The target is the bacterial large ribosomal subunit protein uL18: MNEIKHTISRRRARAAKTKARSLLSRTRPRLIVHRSNRHIYAQLVGGDGKILAVADSSKLKGSDPIEVSQQVGRAVAKLALEKKISEVVFDRKHYKYHGRVKAIAEGARAEGLRF

The starting antibody Fv, numbered sequentially along each chain, is: VH: QVQLPESGPRLVKPSETLSLTCSVSGESITNKQYSWTWIRQHPGKGLEWIGNIYYKGDTDYSPSLKTRLTISIDTSKNQFYLRLNSATAADTAVYYCARLLNLGQSVISIDGDMAVWGQGTTVTVSS VL: DIVMTQSPLSLPVTPGEPASISCRSSQSGLDSDGPTFLDWYLQKPGQSPQLLIYLDTGRASGVPDRFSGSGSGTYFTLKISRVEAEDVGVYYCMQELGDLSTFGQGTKVEIK

Computed backbone of the complex, before any changes:
Amino acid sequence: MNEIKHTISRRRARAAKTKARSLLSRTRPRLIVHRSNRHIYAQLVGGDGKILAVADSSKLKGSDPIEVSQQVGRAVAKLALEKKISEVVFDRKHYKYHGRVKAIAEGARAEGLRF
Amino acid sequence: QVQLPESGPRLVKPSETLSLTCSVSGESITNKQYSWTWIRQHPGKGLEWIGNIYYKGDTDYSPSLKTRLTISIDTSKNQFYLRLNSATAADTAVYYCARLLNLGQSVISIDGDMAVWGQGTTVTVSS
Amino acid sequence: DIVMTQSPLSLPVTPGEPASISCRSSQSGLDSDGPTFLDWYLQKPGQSPQLLIYLDTGRASGVPDRFSGSGSGTYFTLKISRVEAEDVGVYYCMQELGDLSTFGQGTKVEIK
Repeated sequence: MNEIKHTISRRRARAAKTKARSLLSRTRPRLIVHRSNRHIYAQLVGGDGKILAVADSSKLKGSDPIEVSQQVGRAVAKLALEKKISEVVFDRKHYKYHGRVKAIAEGARAEGLRF
Repeated sequence: QVQLPESGPRLVKPSETLSLTCSVSGESITNKQYSWTWIRQHPGKGLEWIGNIYYKGDTDYSPSLKTRLTISIDTSKNQFYLRLNSATAADTAVYYCARLLNLGQSVISIDGDMAVWGQGTTVTVSS
Repeated sequence: DIVMTQSPLSLPVTPGEPASISCRSSQSGLDSDGPTFLDWYLQKPGQSPQLLIYLDTGRASGVPDRFSGSGSGTYFTLKISRVEAEDVGVYYCMQELGDLSTFGQGTKVEIK
């Protein structure tokens, strides 16, 4: 799910301030996190809006949600680096930076992705 | 450039087997990032998914066609095939093959064209 | 089996105006908490279908930015911000859930 389409109405209250920052980072690829009760996944989106990679926890083996989330982060970061993308904007949407969301970020950084 | 021409008989008699070939050029059919797909379109109607085959030979079939349907792959010829047994007039359609993403993977890398379709071949089932 | 229902089935449009097509999955209450894999295709008269939008929101190569996809769960929308004459044809949504794929019945877009 593309965060841009979901957040348009929720972000208008902050639009002026966020728009200025968004324009400065518009050409950088984005690492977008999606979380539900059962799943977490990450999308790598290029500056042109194309989806370049997806990593999805539902197909990974493991019983520890944090460990599985780290694997998601590592997998999508490995693909980013293979595509010569070493730096991204991390987009956690409305999720707090902790738990599974933090684990994705830590896994991606451990693989060498900067953000 | 990847191309997926369809070939096979254009006229099939009722109760006989409808058989088509998709010849893949410009890429190896063994690429695990993709599914190799059959879709059809009845006259004046919309698109209907028939089934997928993957590089190792695994298949997914439309439940409505499953009992009559076989999709197979020949990696040495870089081809995959459709067999639909016991054809009826209701099987008259344009048949497409396509390369789509293999969404069964936990990690999907998307490079270049997401979906590639053949030009389609019309098959008529009649006496 | 999953049924994808498109609305409207026929959409007469005036060039320059916006257009919107919806697609709804029949498997309400089924697992919607994973990633959504809904695609939009355009079949122009006499052509094979061409991909417009993939994975809900990604634009395929060469697709103008006047096309956008949105939605989640069981309800999805394709929007054309300003219709052009070249946009006529039949639009299909397609969704893959588990090991099954299903097309919507199509929306015919034509200039009125």

All structures and binding outcomes here are predictions, with no experimental measurement behind them.

The first round tests VL P35L, which is predicted to make the interaction much weaker than in the starting design. The proline rests against target Y41 and D56, whereas the leucine variant cannot be placed reliably. The compact ring may be needed to shape CDR-L1 for this surface.

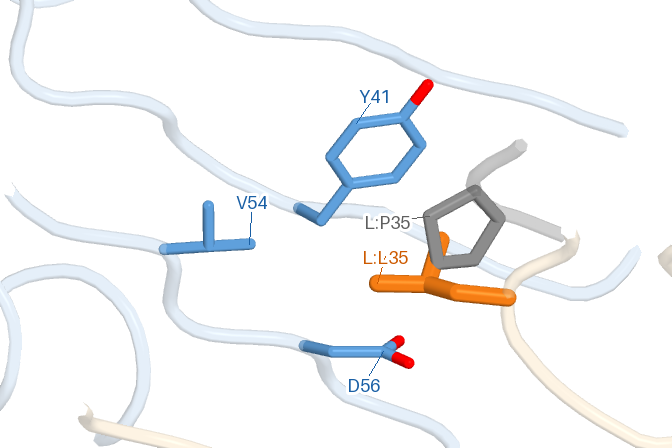
VL P35L overlaid on the earlier pose, with the old side chain gray, the new one orange, and target Y41, V54 and D56 blue. Each close-up shows one of several predicted models, with close polar atoms joined by dashes; only those that persist from model to model count as bonds in the text.

Grafting VH S106A onto the starting design greatly improves its predicted grip. Both residues form a backbone hydrogen bond from CDR-H3 to target D56 and lie against K59 and L60. A methyl group probably suits those aliphatic side chains better than a hydroxyl. Although VL D33 loses its salt bridge to target R38, this variant becomes the running best.

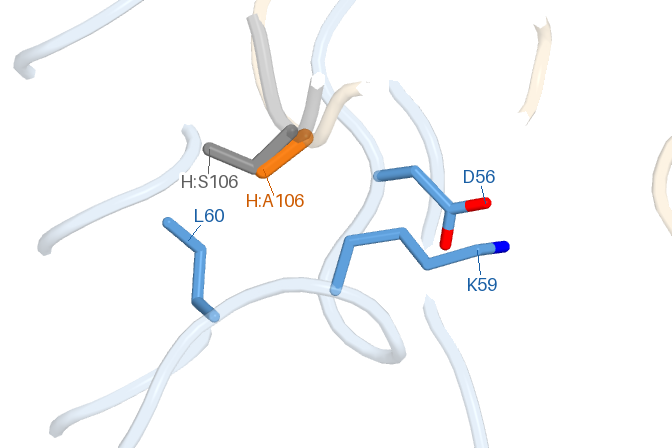
VH S106A beside target D56, K59 and L60.

Round three combines VH G104R, A106S and S109V with VL L97S, and the modelled interaction suffers badly. VH V109 still meets target L79 but lacks the hydroxyl that bonded to K83. That loss and the returning serine are plausible causes, since the other two positions hardly engage the target.

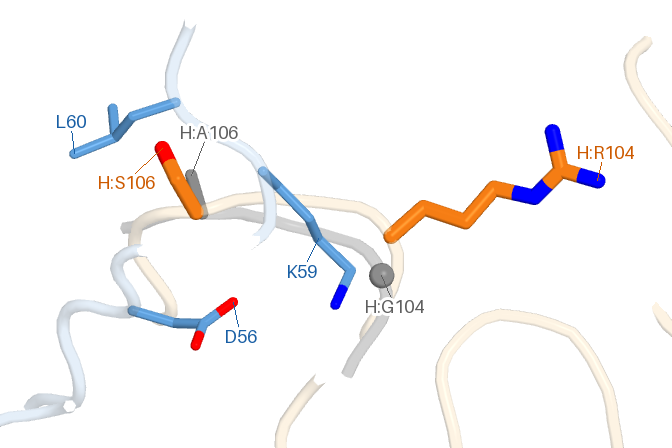
VH A106S and G104R near target D56, K59 and L60.

According to the prediction, VH G104D, Q105Y and V107W with VL T57H make the binder much worse at holding the target. No dependable pose emerges. VH V107 normally sits against helical target residues A75 and L79, where tryptophan may be too bulky, though its effect is not isolated.

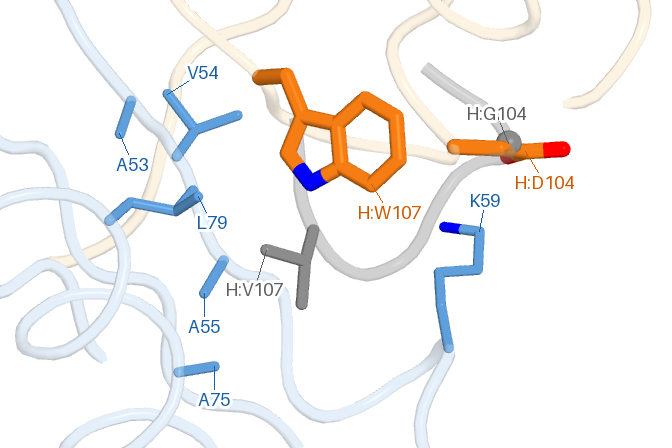
VH V107W and G104D overlaid on the earlier pose, near target K59, A75 and L79.

The verdict on VH S109F and I110L with VL D33Y and S61R is far poorer predicted binding. The two serines ordinarily hydrogen-bond to target K83 and K50, and VH I110 lies against target I51 and L52. The variant has no credible pose, perhaps because large side chains displace small polar partners of the lysines.

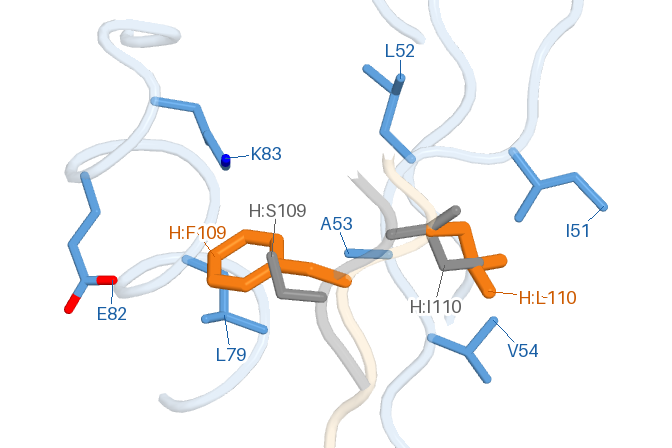
VH I110L and S109F among target I51, L52, L79 and K83.

In round six, the variant carrying VH Q105L and VL G34P is expected to bind more strongly than the running best, and replaces it. Both positions only graze the target, before and after. Nearby, VL L30 gains contact with target H34 and Y41, and VL D33 with target H39, while VL P35 leaves target Y41. The benefit may therefore come indirectly, through a resettled CDR-L1.

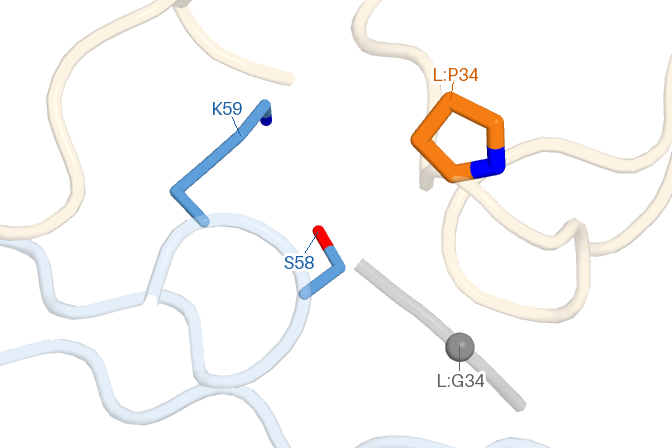
VL G34P near target S58 and K59, with the old binder overlaid on the new pose.

Relative to this running best, VL P35S makes the computed interaction much weaker. The proline leans on target D56, and with serine no trustworthy pose is found. A small polar residue thus fares like the larger leucine, suggesting that the ring itself matters.

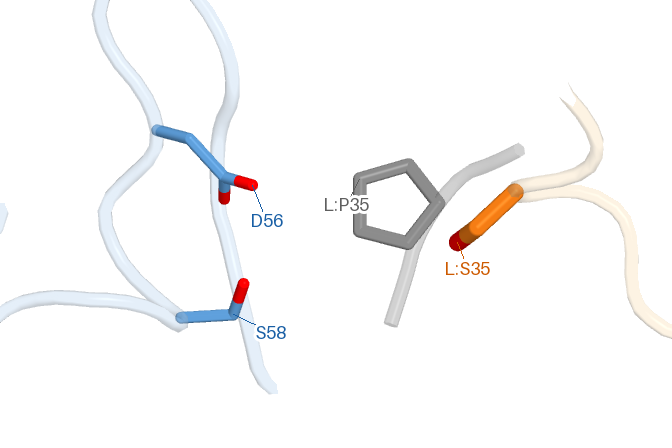
VL P35S overlaid on the earlier pose, beside target D56 and S58.

Introducing VH S109E sharply loosens the predicted grip. Glutamate keeps the contact with target L79 and replaces the hydrogen bond to K83 with a salt bridge, but approaches the like-charged E82. The VH I110 backbone also loses its bond to target K83. Repulsion and this disturbance probably outweigh the new ion pair.

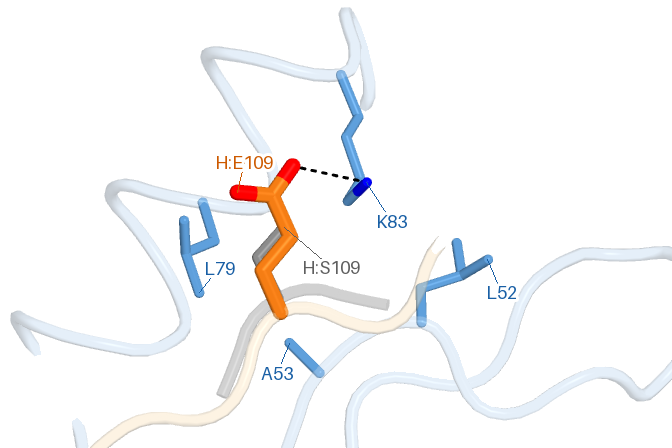
VH S109E beside target L52, A53, L79 and K83.

With VH A106S and VL E96R in round nine, the modelled interaction suffers. VL position 96 makes no lasting contact in either form, and the serine retains alanine's partners, but packing against target H34, Y41 and V54 is lost elsewhere. The result fits a preference for alanine, without excluding an effect of the charge reversal.

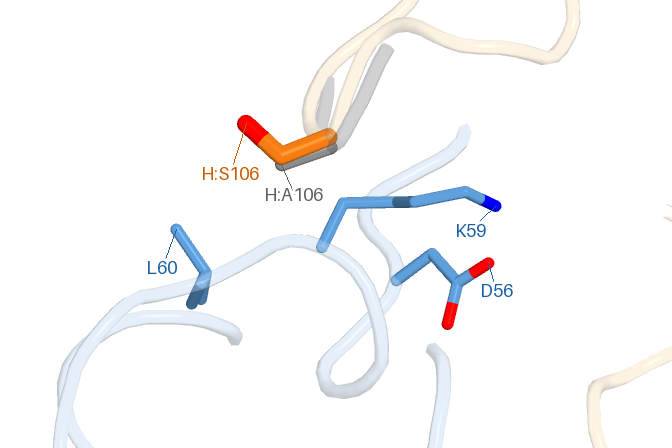
VH A106S against target D56, K59 and L60.

The prediction for VH I108T with D111E is a binder far worse at holding the target. Threonine preserves the backbone bond to target V54 but gives up isoleucine's nonpolar contact with it. The longer glutamate, despite its unchanged charge, loses the salt bridge to target K83. Either loss could be responsible.

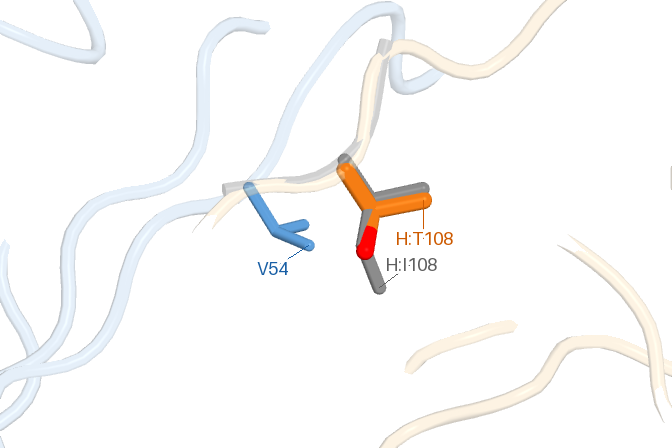
VH I108T beside target V54.

For VH L105W with VL D33T, the result is much poorer predicted binding. VL D33 hydrogen-bonds to target S36 and lies against R38 and H39, whereas VH L105 only brushes target K59. The variant cannot be placed with confidence, which could reflect either the missing carboxylate or the added bulk.

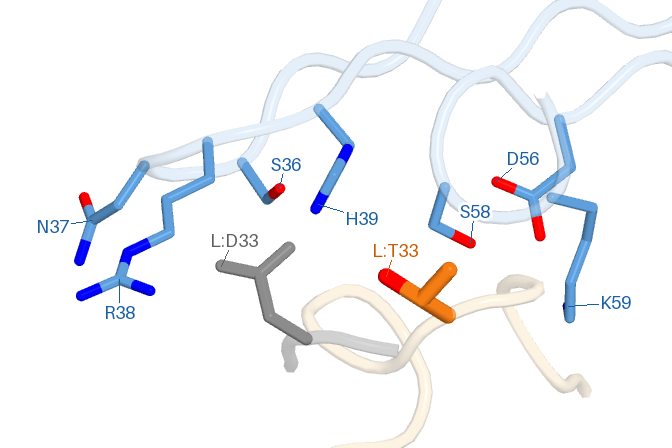
VL D33T overlaid on the earlier pose, near target S36, R38 and H39.

In round twelve, the variant with VH A106G and VL L55P is computed to bind far less strongly than the running best. No reliable pose remains. Glycine removes the methyl facing target K59 and L60, while proline replaces a leucine that covers target I51. Both could also disturb the backbone of their loops.

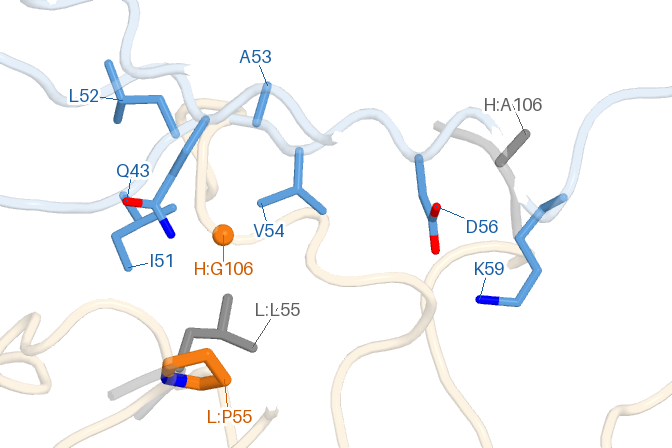
VH A106G and VL L55P overlaid on the earlier pose, near target I51, D56 and K59.

Compared with the running best, VH S109D with VL D33M, Y54F and L55F makes the predicted interaction much weaker. The pose shifts: VL M33 abandons the target loop around S36, and VL F54 cannot hydrogen-bond to the target I51 backbone. VH D109 gains a salt bridge to target K83, and VL F55 reaches target Y41 and V54, but these apparently fail to offset the losses, which include CDR-H3 packing against target A75 and V54.

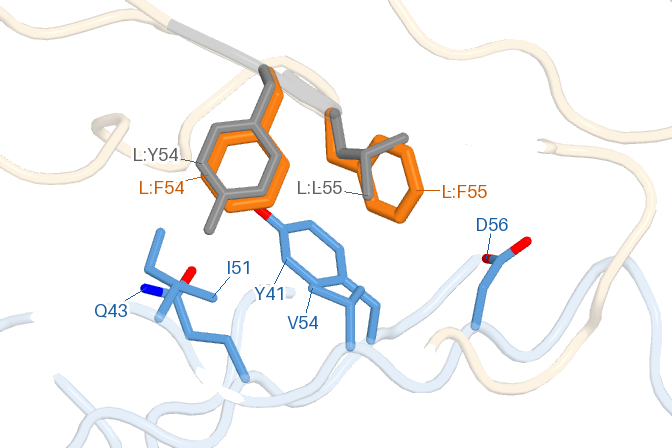
VL L55F and Y54F near target Y41, I51 and V54, with the old binder overlaid on the new pose.

Adding VH I108Q together with VL D31E, P35K and S61T greatly loosens the expected grip. The variant finds no convincing pose. It replaces the isoleucine against target V54, an aspartate bonded to target H34 and the proline against target D56. Earlier rounds suggest that losing the proline alone could suffice.

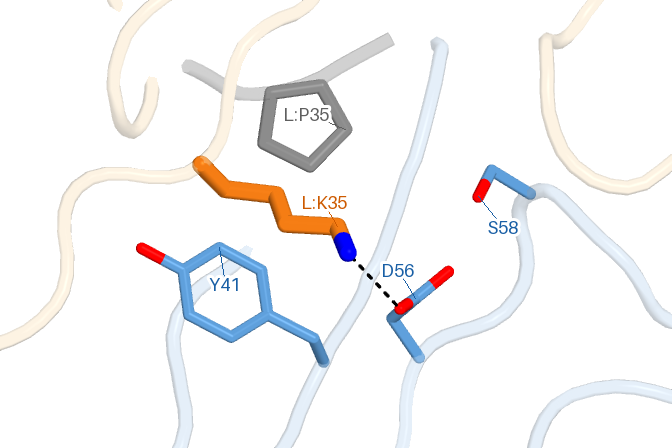
VL P35K beside target Y41, D56 and S58.

When VL Y54F is paired with VL G58P, the computed interaction suffers. The proline adds packing against target Q43, V45 and I51, where glycine scarcely reached. Phenylalanine, however, keeps the I51 contact without tyrosine's hydrogen bond, and CDR-L1 loses some of its packing. The hydroxyl may be worth keeping, although no round removes it alone.

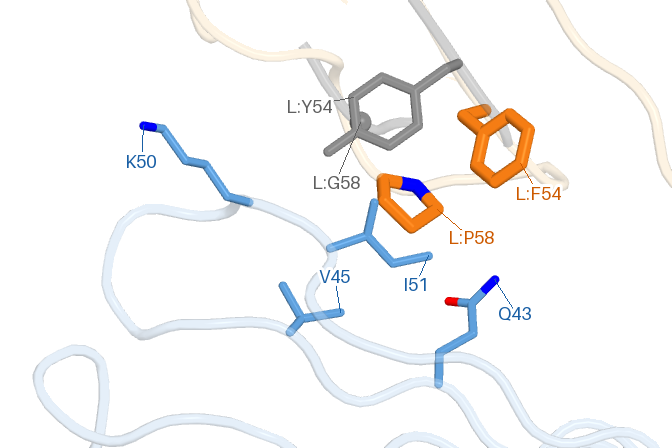
VL Y54F and G58P near target Q43, V45, K50 and I51.

According to the prediction, VH G104R with VL S32T, P34G and T57I makes the binder better at holding the target, and all four are carried forward. VL T57 only skims target I51, whereas isoleucine also lightly touches I32, Q43, V45 and G49, a largely nonpolar patch that may suit it. Its neighbours VL L55 and R59 gain backbone hydrogen bonds to target Q43 and G49, respectively. The other three positions make little contact, but credit cannot be assigned to one substitution.

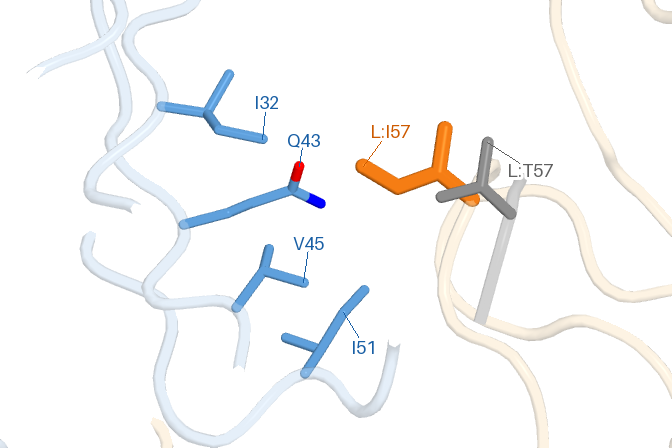
VL T57I among target I32, Q43, V45 and I51.

The outcome for VH V107A is poorer predicted binding than the new running best. Valine fits against target A75 and L79, which alanine scarcely reaches, so the smaller side chain probably leaves this hydrophobic site underfilled.

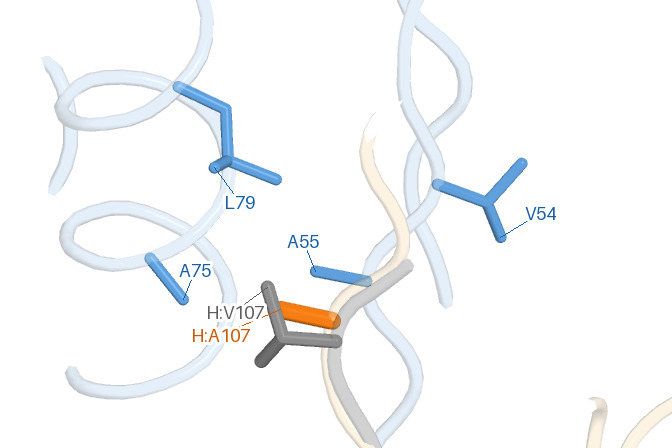
VH V107A beside target V54, A55, A75 and L79.

The best design overall comes from round sixteen and is predicted to bind far better than the start. It carries VH G104R, Q105L and S106A with VL S32T and T57I, VL position 34 having returned to glycine: VH: QVQLPESGPRLVKPSETLSLTCSVSGESITNKQYSWTWIRQHPGKGLEWIGNIYYKGDTDYSPSLKTRLTISIDTSKNQFYLRLNSATAADTAVYYCARLLNLRLAVISIDGDMAVWGQGTTVTVSS VL: DIVMTQSPLSLPVTPGEPASISCRSSQSGLDTDGPTFLDWYLQKPGQSPQLLIYLDIGRASGVPDRFSGSGSGTYFTLKISRVEAEDVGVYYCMQELGDLSTFGQGTKVEIK

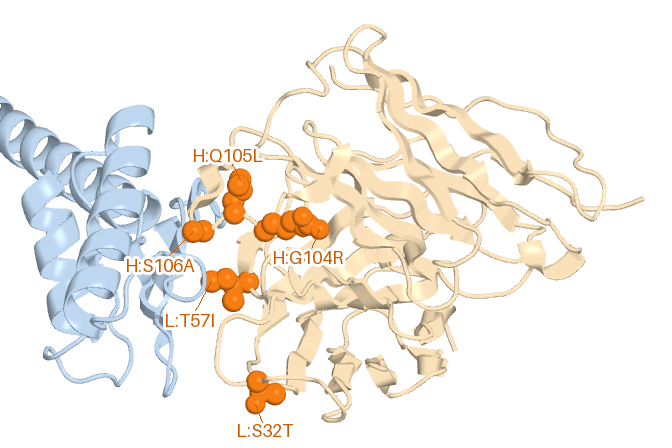
The final complex, with the target pale blue, the binder pale orange, and side chains that differ from the start as orange spheres.

The predictions favor a CDR-H3 that pairs its backbone with the target's strand, joining VH positions 106, 108 and 110 to target D56, V54 and L52. Along it they prefer alanine at VH 106 and valine at VH 107, and the isoleucines at VH 108 and 110 are retained, though tested only in combinations. Target K83 is best served by the small, neutral VH S109 and the short, acidic VH D111. In VL, the clearest preference is for P35 against target Y41 and D56, with less direct support for VL Y54, L55 and I57 around target I51.

The changes to avoid are replacing VL P35, shrinking VH V107 and placing an acid at VH 109, near target E82. Bulky aromatics in CDR-H3 and loss of the VL Y54 hydroxyl are also suspect. Against this target, a new salt bridge or extra packing does not appear to help predicted binding when it disturbs the hold of CDR-H3.